The target, fructose-bisphosphate aldolase from Rossellomorea (possibly one domain of it): MHISRGAVISYINDEEYKELSTEGLDHPSKNDFRKFTFTLNIEHSEDVIKRDITFPDDQVWKKTIDTIDGQKRYWVGKGNEQNNEDENVVTYYREFIFYSKGLTNKDIKKALNTIEFEVYIETEVGTPTEETYRVGDYIEVPSQSGH

The starting design, an 86-residue minibinder: GISDLLNKIFDYFDDNDTDDEDEVKEEVLEILEEYAEENGDSLEDYDIDLKVSADDGFYRIIWRVNFTIDGKGEVELTVVKETRRR

This is the structural model for those sequences.
């Protein structure tokens, strides 16, 4: 069984910025916005007898980002997910653009750590996998993020 | 394989901003028809239940596509697409 998960925060490009509404913002610029991406992929054998995966509610991303300081910060998002029982692959993908002006990476990580995925996988032999993944734990920061 | 089919359906939703259920259904059926022909199947073997819902304020469309492919069980794809009203 292979489980991969990752989270990335990046700045947006010109094409992405062009499509955003900046009405009501004080002197907005492209660098005021960042894009968050989260991916979960689970690959397993056919000997799984039980698979129970709890995805976050899809509205939780907007609510979490907007609650950091009570200011509107979630702009636009998209994603997909599949958890079909006859497949040996589970996927979850979420992406959104948010207004990051005045936020630290620590603020964002702390907020996103309130979002959890619960994974239970039982095989015919061996110990079941039972894990909880907190989104903020997997965030990769730009190359200058280390001390 | 079925992962390729799901990716084609996702790419359709990612490339298109329609909220017209009849258009989505027609396009998804075309994708399924291509897949069936590639595998020597008939579209008539598939069971499709397509539901469209919008969240408060019209800005979010959740697409669910369920179908059966001969002996492979049900497939469900959930796509979340959020659009701001202008």
């Amino acid at each position: 069984m292979h489980i991969s998960r990752g989270a990335v925060i990046s700045y947006i490009n010109d094409e992405e910025y062009k499509e955003l509404s900046t009405e009501g913002l004080d002197h907005p610029s492209k660098n005021d916005f960042r894009k968050f991406t989260f991916t979960l992929n689970i690959e397993h054998s056919e000997d799984v007898i039980k698979r129970d995966i709890t995805f976050p509610d899809d509205q939780v991303w907007k609510k979490t980002i907007d609650t950091i300081d009570g200011q509107k910060r979630y702009w636009v998002g998209k994603g997909n997910e599949q958890n079909n029982e006859d497949e040996n692959v589970v996927t979850y993908y979420r992406e959104f653009i948010f207004y990051s002006k005045g936020l630290t990476n620590k603020d964002i990580k702390k907020a996103l750590n309130t979002i959890e995925f619960e994974v239970y996988i039982e095989t015919e032999v061996g110990t079941p996998t039972e894990e909880t993944y907190r989104v903020g734990d997997y965030i990769e920061v730009p190359s200058q993020s280390g001390h | 394989g079925i992962s390729d089919l799901l990716n084609k359906i996702f790419d359709y939703f990612d490339d298109n901003d329609t909220d017209d259920e009849d258009e989505v259904k027609e396009e998804v059926l075309e994708i399924l028809e291509e897949y069936a022909e590639e595998n020597g199947d008939s579209l008539e073997d598939y069971d499709i239940d397509l539901k469209v819902s919008a969240d408060d304020g019209f800005y979010r469309i959740i697409w669910r596509v369920n179908f059966t492919i001969d002996g492979k069980g049900e497939v469900e794809l959930t796509v979340v697409k959020e659009t701001r009203r202008r």

The site centred on a target β-strand, which paired with the binder's third strand: binder Thr78, Val80 and Glu82 made backbone hydrogen bonds with target Glu81, Gly79 and Gly77, respectively. From the binder's first helix, Ile2, Leu6 and Phe10 rested against target Glu87, Gln82 and Asn80. Salt bridges joined binder Asp14, Arg60 and Arg86 to target Lys78, Asp58 and Glu23. All structures and effects described here came from a structure prediction model, and real binding may differ.

The first trial, Glu82→Arg in the binder's third strand, lowered predicted affinity. The glutamate had lain against target Tyr74 and hydrogen-bonded to it, whereas the arginine variant could not be placed with confidence. A longer side chain of opposite charge probably fitted this spot poorly.

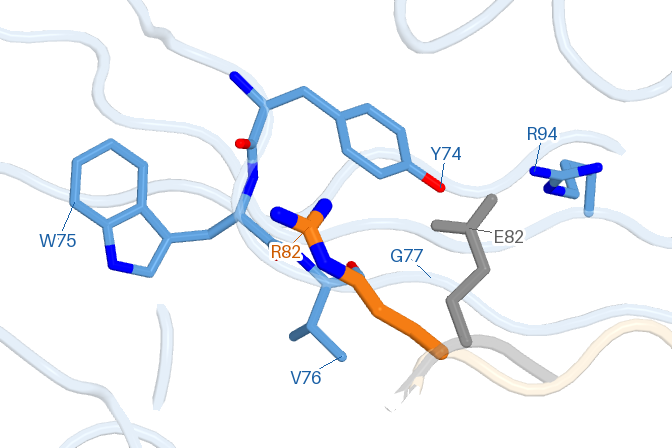
Glu82→Arg laid onto the earlier pose, with the old side chain gray, the new one orange and target residues, including Tyr74, Gly77 and Arg94, blue. Each close-up shows one of several predicted models, with close polar atoms joined by dashes; the text follows the consensus of the predictions, so the two can differ.

Glu74→Ala, in a binder loop, also gave lower predicted affinity than the start. The glutamate had only grazed target Asn84 and Asp86, yet no reliable pose emerged with alanine. Such faint contacts did not explain the loss.

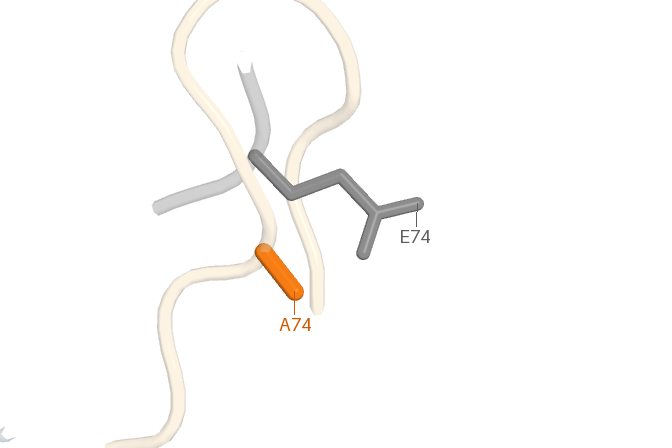
Glu74→Ala, with no target residue near enough to be drawn.

With Ser3→Tyr in the binder's first helix, predicted affinity was lower. The serine had made no lasting contact with the target, and the variant's placement was uncertain. A bulky ring may have been hard to accommodate beside the interface.

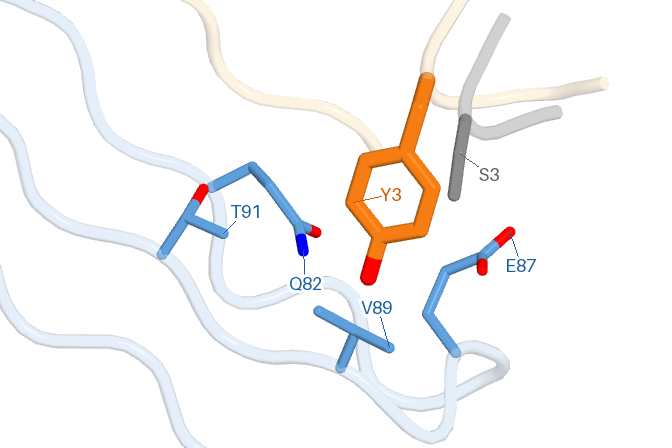
Ser3→Tyr laid onto the earlier pose, near target Gln82, Glu87, Val89 and Thr91.

Thr78→Ile, in the binder's third strand, made predicted affinity much higher and became the running best. Both residues paired with the backbone of target Glu81 and leaned against that residue, while binder Val75 gained a contact with target Glu87. Isoleucine retains the β-branching that favors strands but replaces a hydroxyl with hydrocarbon, so it may have better covered the nonpolar stem of Glu81.

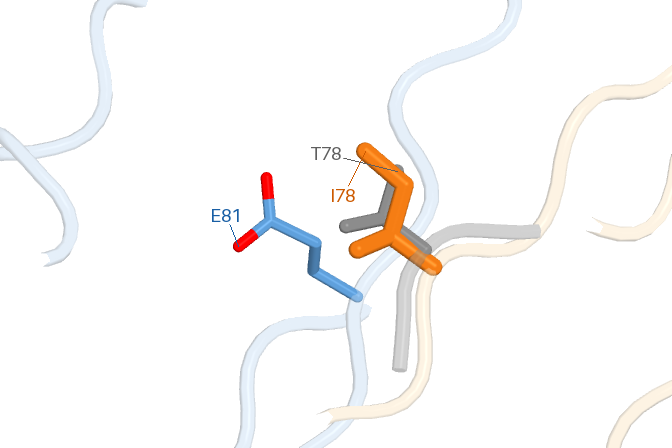
Thr78→Ile beside target Glu81.

Two positions along came Val80→Asn, and predicted affinity was higher again, so the running best now carried both swaps. Like valine, the asparagine paired backbones with target Gly79, but it also nestled against that glycine and hydrogen-bonded to its backbone through the side chain. Glycine leaves its backbone accessible, which plausibly suited a small amide.

Elsewhere, binder Phe58 gained contacts with target Lys62 and Tyr74, and binder Arg84 gained a hydrogen bond to the Tyr74 backbone. The side chain of binder Glu82 gave up its bond to the backbone of target Gly77.

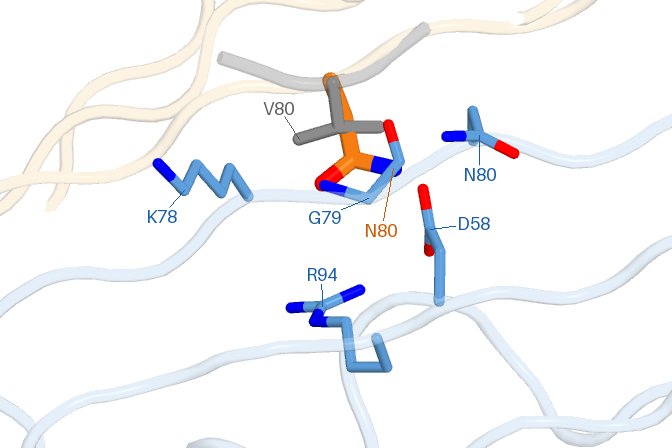
Val80→Asn among target Asp58, Lys78, Gly79, Asn80 and Arg94.

Leu32→Ile, in the binder's second helix, left predicted affinity far lower than that of the running best. Neither residue consistently touched the target, but binder Arg84 lost its hold on target Tyr74 and Trp75. Because β-branched residues suit helices less well than leucine does, the swap may have disturbed the binder's own fold and shifted the interface indirectly.

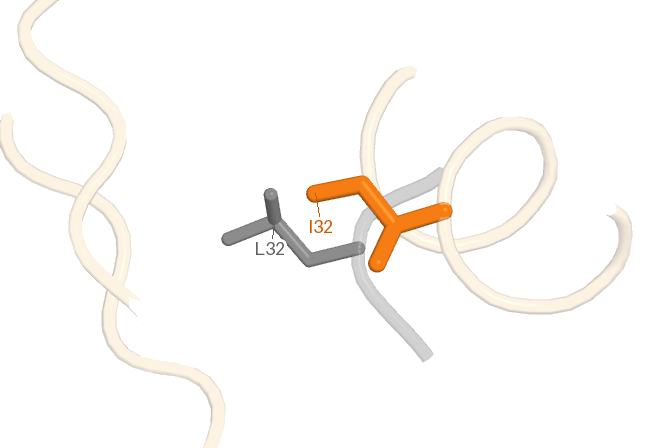
Leu32→Ile, with no target residue close enough to show.

Asp14→Ser, in the binder's first helix, lowered predicted affinity sharply. The aspartate had sat against target Lys78 in a salt bridge, while the shorter, neutral serine hardly reached it. Binder Phe58 also parted from target Tyr74, and binder Arg84 lost hydrogen bonds, suggesting that the charge pair helped seat the whole binder.

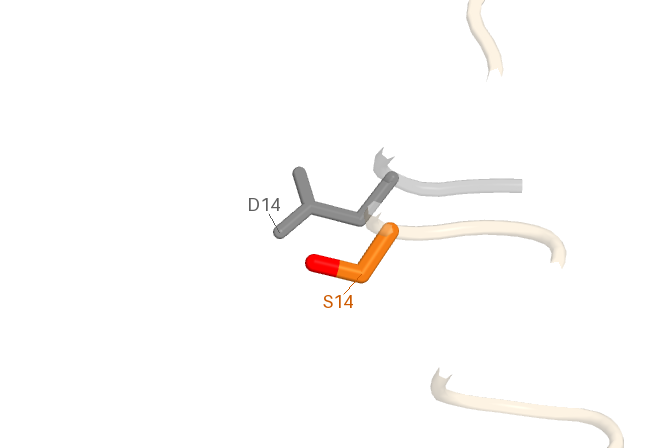
Asp14→Ser, with the old binder laid onto the new pose and no target residue near enough to draw.

For the binder swap Glu82→Ile, predicted affinity was much lower. In the running best, the glutamate hydrogen-bonded to target Tyr74, touched Tyr74 and Gly77, and formed a salt bridge with target Arg94. Isoleucine gave no dependable pose. Its preference for strands apparently could not make up for the missing polar interactions.

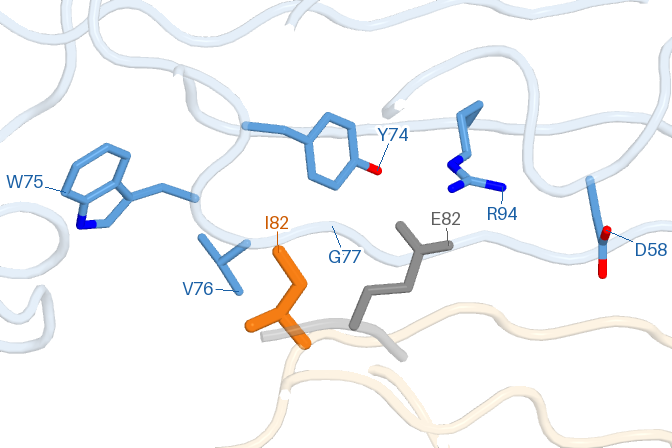
Glu82→Ile laid onto the earlier pose, with target residues including Tyr74, Gly77 and Arg94.

The next trial made the swap Glu76→Trp, early in the binder's third strand, and predicted affinity came out far lower. The backbone hydrogen bond to target Asn84 survived, and the tryptophan added a contact with target Glu81. However, binder Val75 came away from Asn84, and binder Arg84 lost its bond to target Tyr74. Making room for the ring may have cost more than its contact returned.

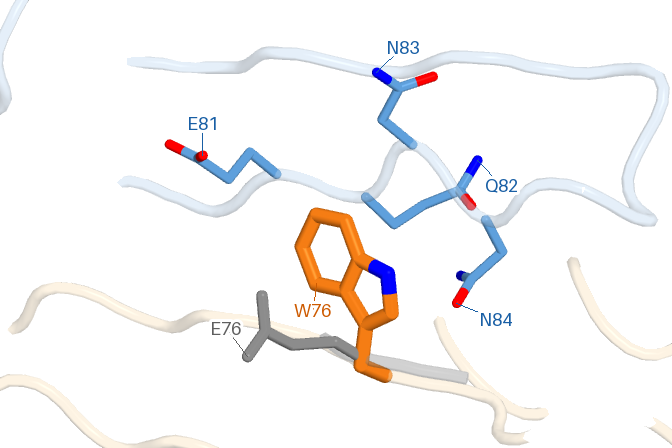
Glu76→Trp alongside target Glu81, Gln82, Asn83 and Asn84.

At the other end of that binder strand, Arg84→Tyr gave much lower predicted affinity. Arginine had stretched along target Lys72 and Trp75, bonding to the Tyr74 backbone with its side chain and to the Trp75 backbone with its own. Tyrosine touched target Ser21, Trp75 and Val76 without either bond, and binder Asn80 lost its side-chain grip on target Gly79. Aromatic packing seemed a poor substitute for those hydrogen bonds.

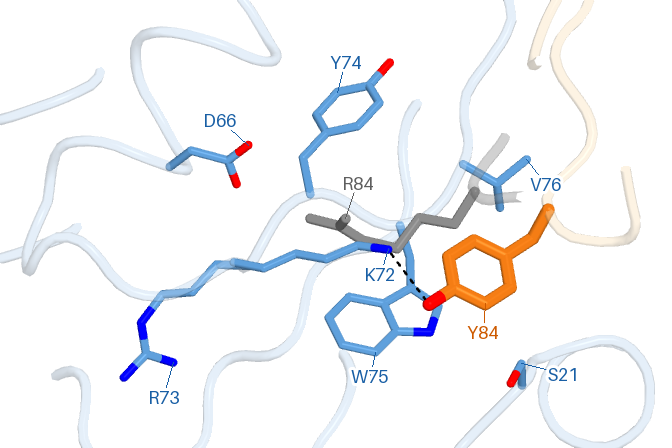
Arg84→Tyr with target residues including Ser21, Lys72, Tyr74, Trp75 and Val76.

Arg84→Met, at the same binder position, likewise made predicted affinity far lower. Methionine found the same partners as tyrosine and missed the same bonds. Binder Asn80 traded its side-chain bond to target Gly79 for one to target Asp58, and binder Phe58 left target Lys62 and Tyr74. Since a ring and a flexible chain both fared poorly, arginine's charged, hydrogen-donating tip was probably what mattered.

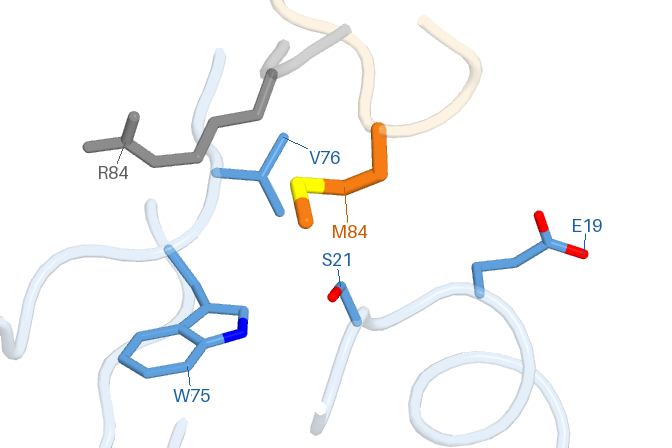
Arg84→Met, with the old binder laid onto the new pose, near target Glu19, Ser21, Trp75 and Val76.

After Arg60→His in the binder's second strand, predicted affinity was much lower. The arginine had formed a salt bridge with target Asp58 and rested on target Gln59; the histidine variant had no trustworthy placement. Shorter and mostly uncharged at neutral pH, histidine was unlikely to preserve that bridge.

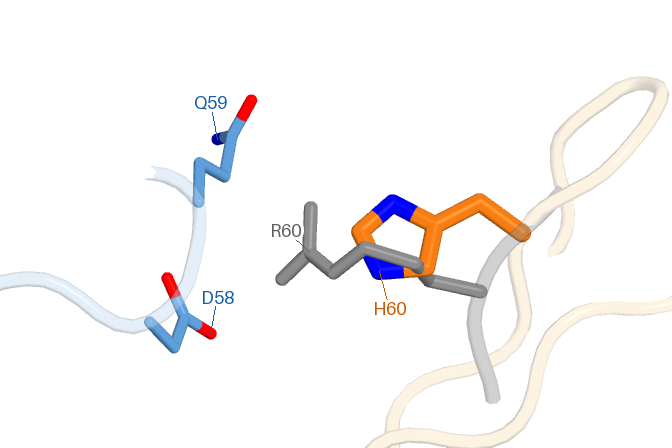
Arg60→His laid onto the earlier pose, next to target Asp58 and Gln59.

Lys81→Phe, in the binder's third strand, left predicted affinity essentially unchanged and was not carried forward. The lysine had only brushed target Gly77 and Lys78, whereas phenylalanine settled against Lys78. Meanwhile, binder Arg84 came close to target Lys62, and repulsion between these positive charges may have cancelled any benefit.

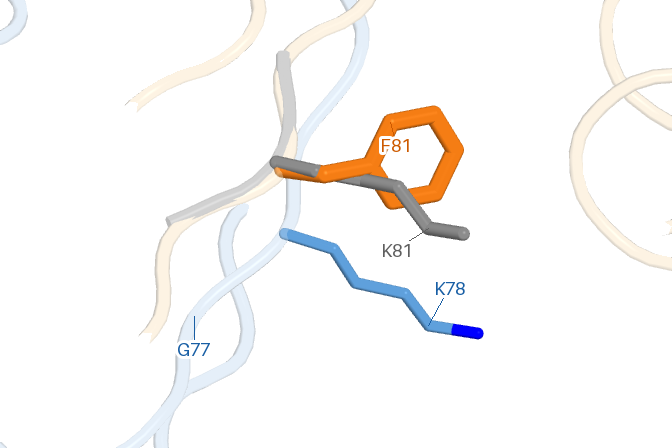
Lys81→Phe beside target Gly77 and Lys78.

The binder swap Asn80→Asp produced far lower predicted affinity. Asparagine's side chain had hydrogen-bonded to the backbone of target Gly79, but with aspartate the complex could not be modelled confidently. Although similar in shape, aspartate cannot donate a side-chain hydrogen bond, and its charge may have been unwelcome near target Asp58. Charge seemed a likely factor because valine, also unable to donate, had supported a pose.

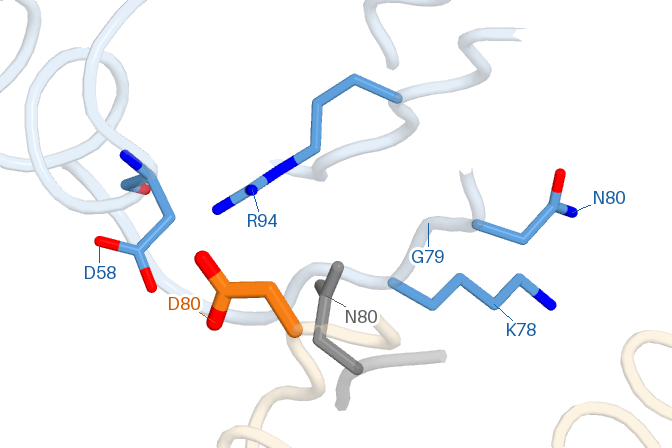
Binder Asn80→Asp laid onto the earlier pose, with target residues including Asp58, Gly79 and Arg94.

In the binder's second strand, Phe58→Asp lowered predicted affinity greatly. The ring had lain against target Lys62 and Tyr74, while aspartate found no steady partner, not even the lysine. Binder Asn80 and Arg84 also lost hydrogen bonds to the target backbone. This patch appeared to favor a broad nonpolar surface over a complementary charge.

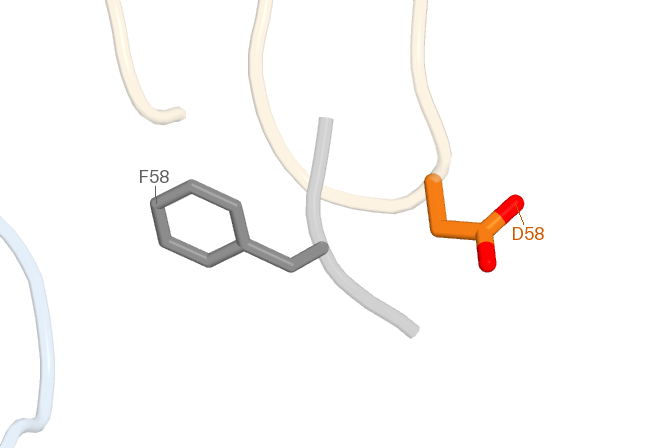
Phe58→Asp, with the old binder laid onto the new pose and no target residue close enough to appear.

Glu82→Ala trimmed a side chain in the binder's third strand, and predicted affinity was far lower. Alanine could offer neither the hydrogen bond to target Tyr74 nor the salt bridge to target Arg94, and the pose became uncertain. With positive, branched and small replacements all disfavored, the common cause was most likely the loss of the carboxylate.

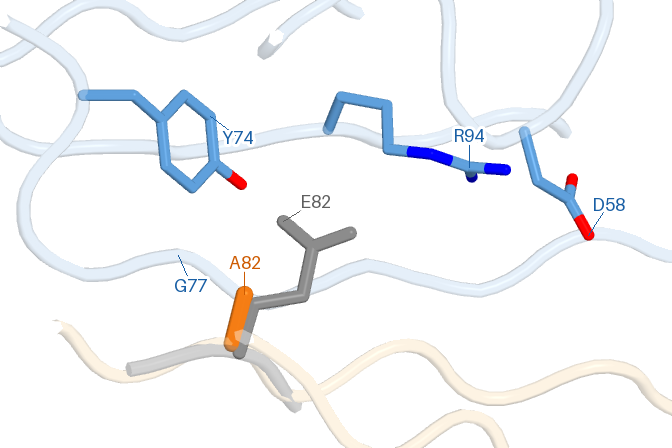
Glu82→Ala with target Asp58, Tyr74, Gly77 and Arg94.

With Val79→His in the same binder strand, predicted affinity was much lower. Valine had only skimmed target Gly79 and Asn80; the variant adopted a different pose, in which histidine lightly touched target Val76. Those contacts explained little, though valine may have helped hold the strand in shape for pairing.

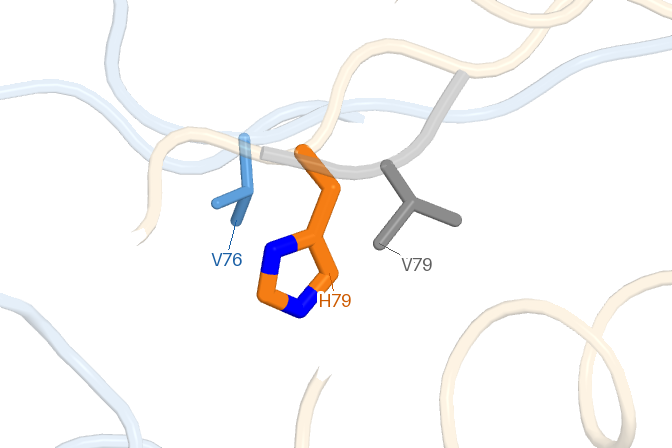
Val79→His, with the old binder laid onto the new pose, near target Val76.

The best design overall carried Thr78→Ile + Val80→Asn, with a confidently modelled interface and much higher predicted affinity than the start: GISDLLNKIFDYFDDNDTDDEDEVKEEVLEILEEYAEENGDSLEDYDIDLKVSADDGFYRIIWRVNFTIDGKGEVELIVNKETRRR

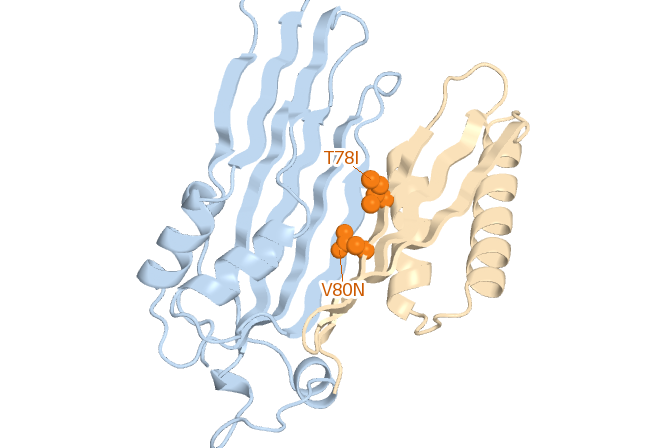
The whole final complex, with the target pale blue, the binder pale orange and the side chains changed by Thr78→Ile + Val80→Asn as orange spheres.

Taken together, the predictions favored a binder strand paired with the target backbone at Trp75, Gly77, Gly79 and Glu81. Along that binder strand, they preferred a β-branched hydrophobic residue at 78 against target Glu81, a neutral amide at 80 for target Gly79, glutamate at 82 for target Tyr74 and Arg94, and arginine at 84 for the Tyr74 backbone. Around it, they favored an acid at binder position 14 for target Lys78, an aromatic ring at 58 for target Lys62 and Tyr74, and arginine at 60 for target Asp58. Binder Ile2, Leu6, Phe10 and Arg86 also lined the modelled interface but were never varied.

The predictions disfavored removing the tested charge pairs, placing an acid at binder position 58 or 80, and exchanging the hydrogen bonds of Arg84 for packing alone. New rings at binder positions 3, 76 and 79 lowered predicted affinity, and one at 81 added nothing. Even binder Leu32 and Glu74, with little or no target contact, were better kept than swapped as they were here.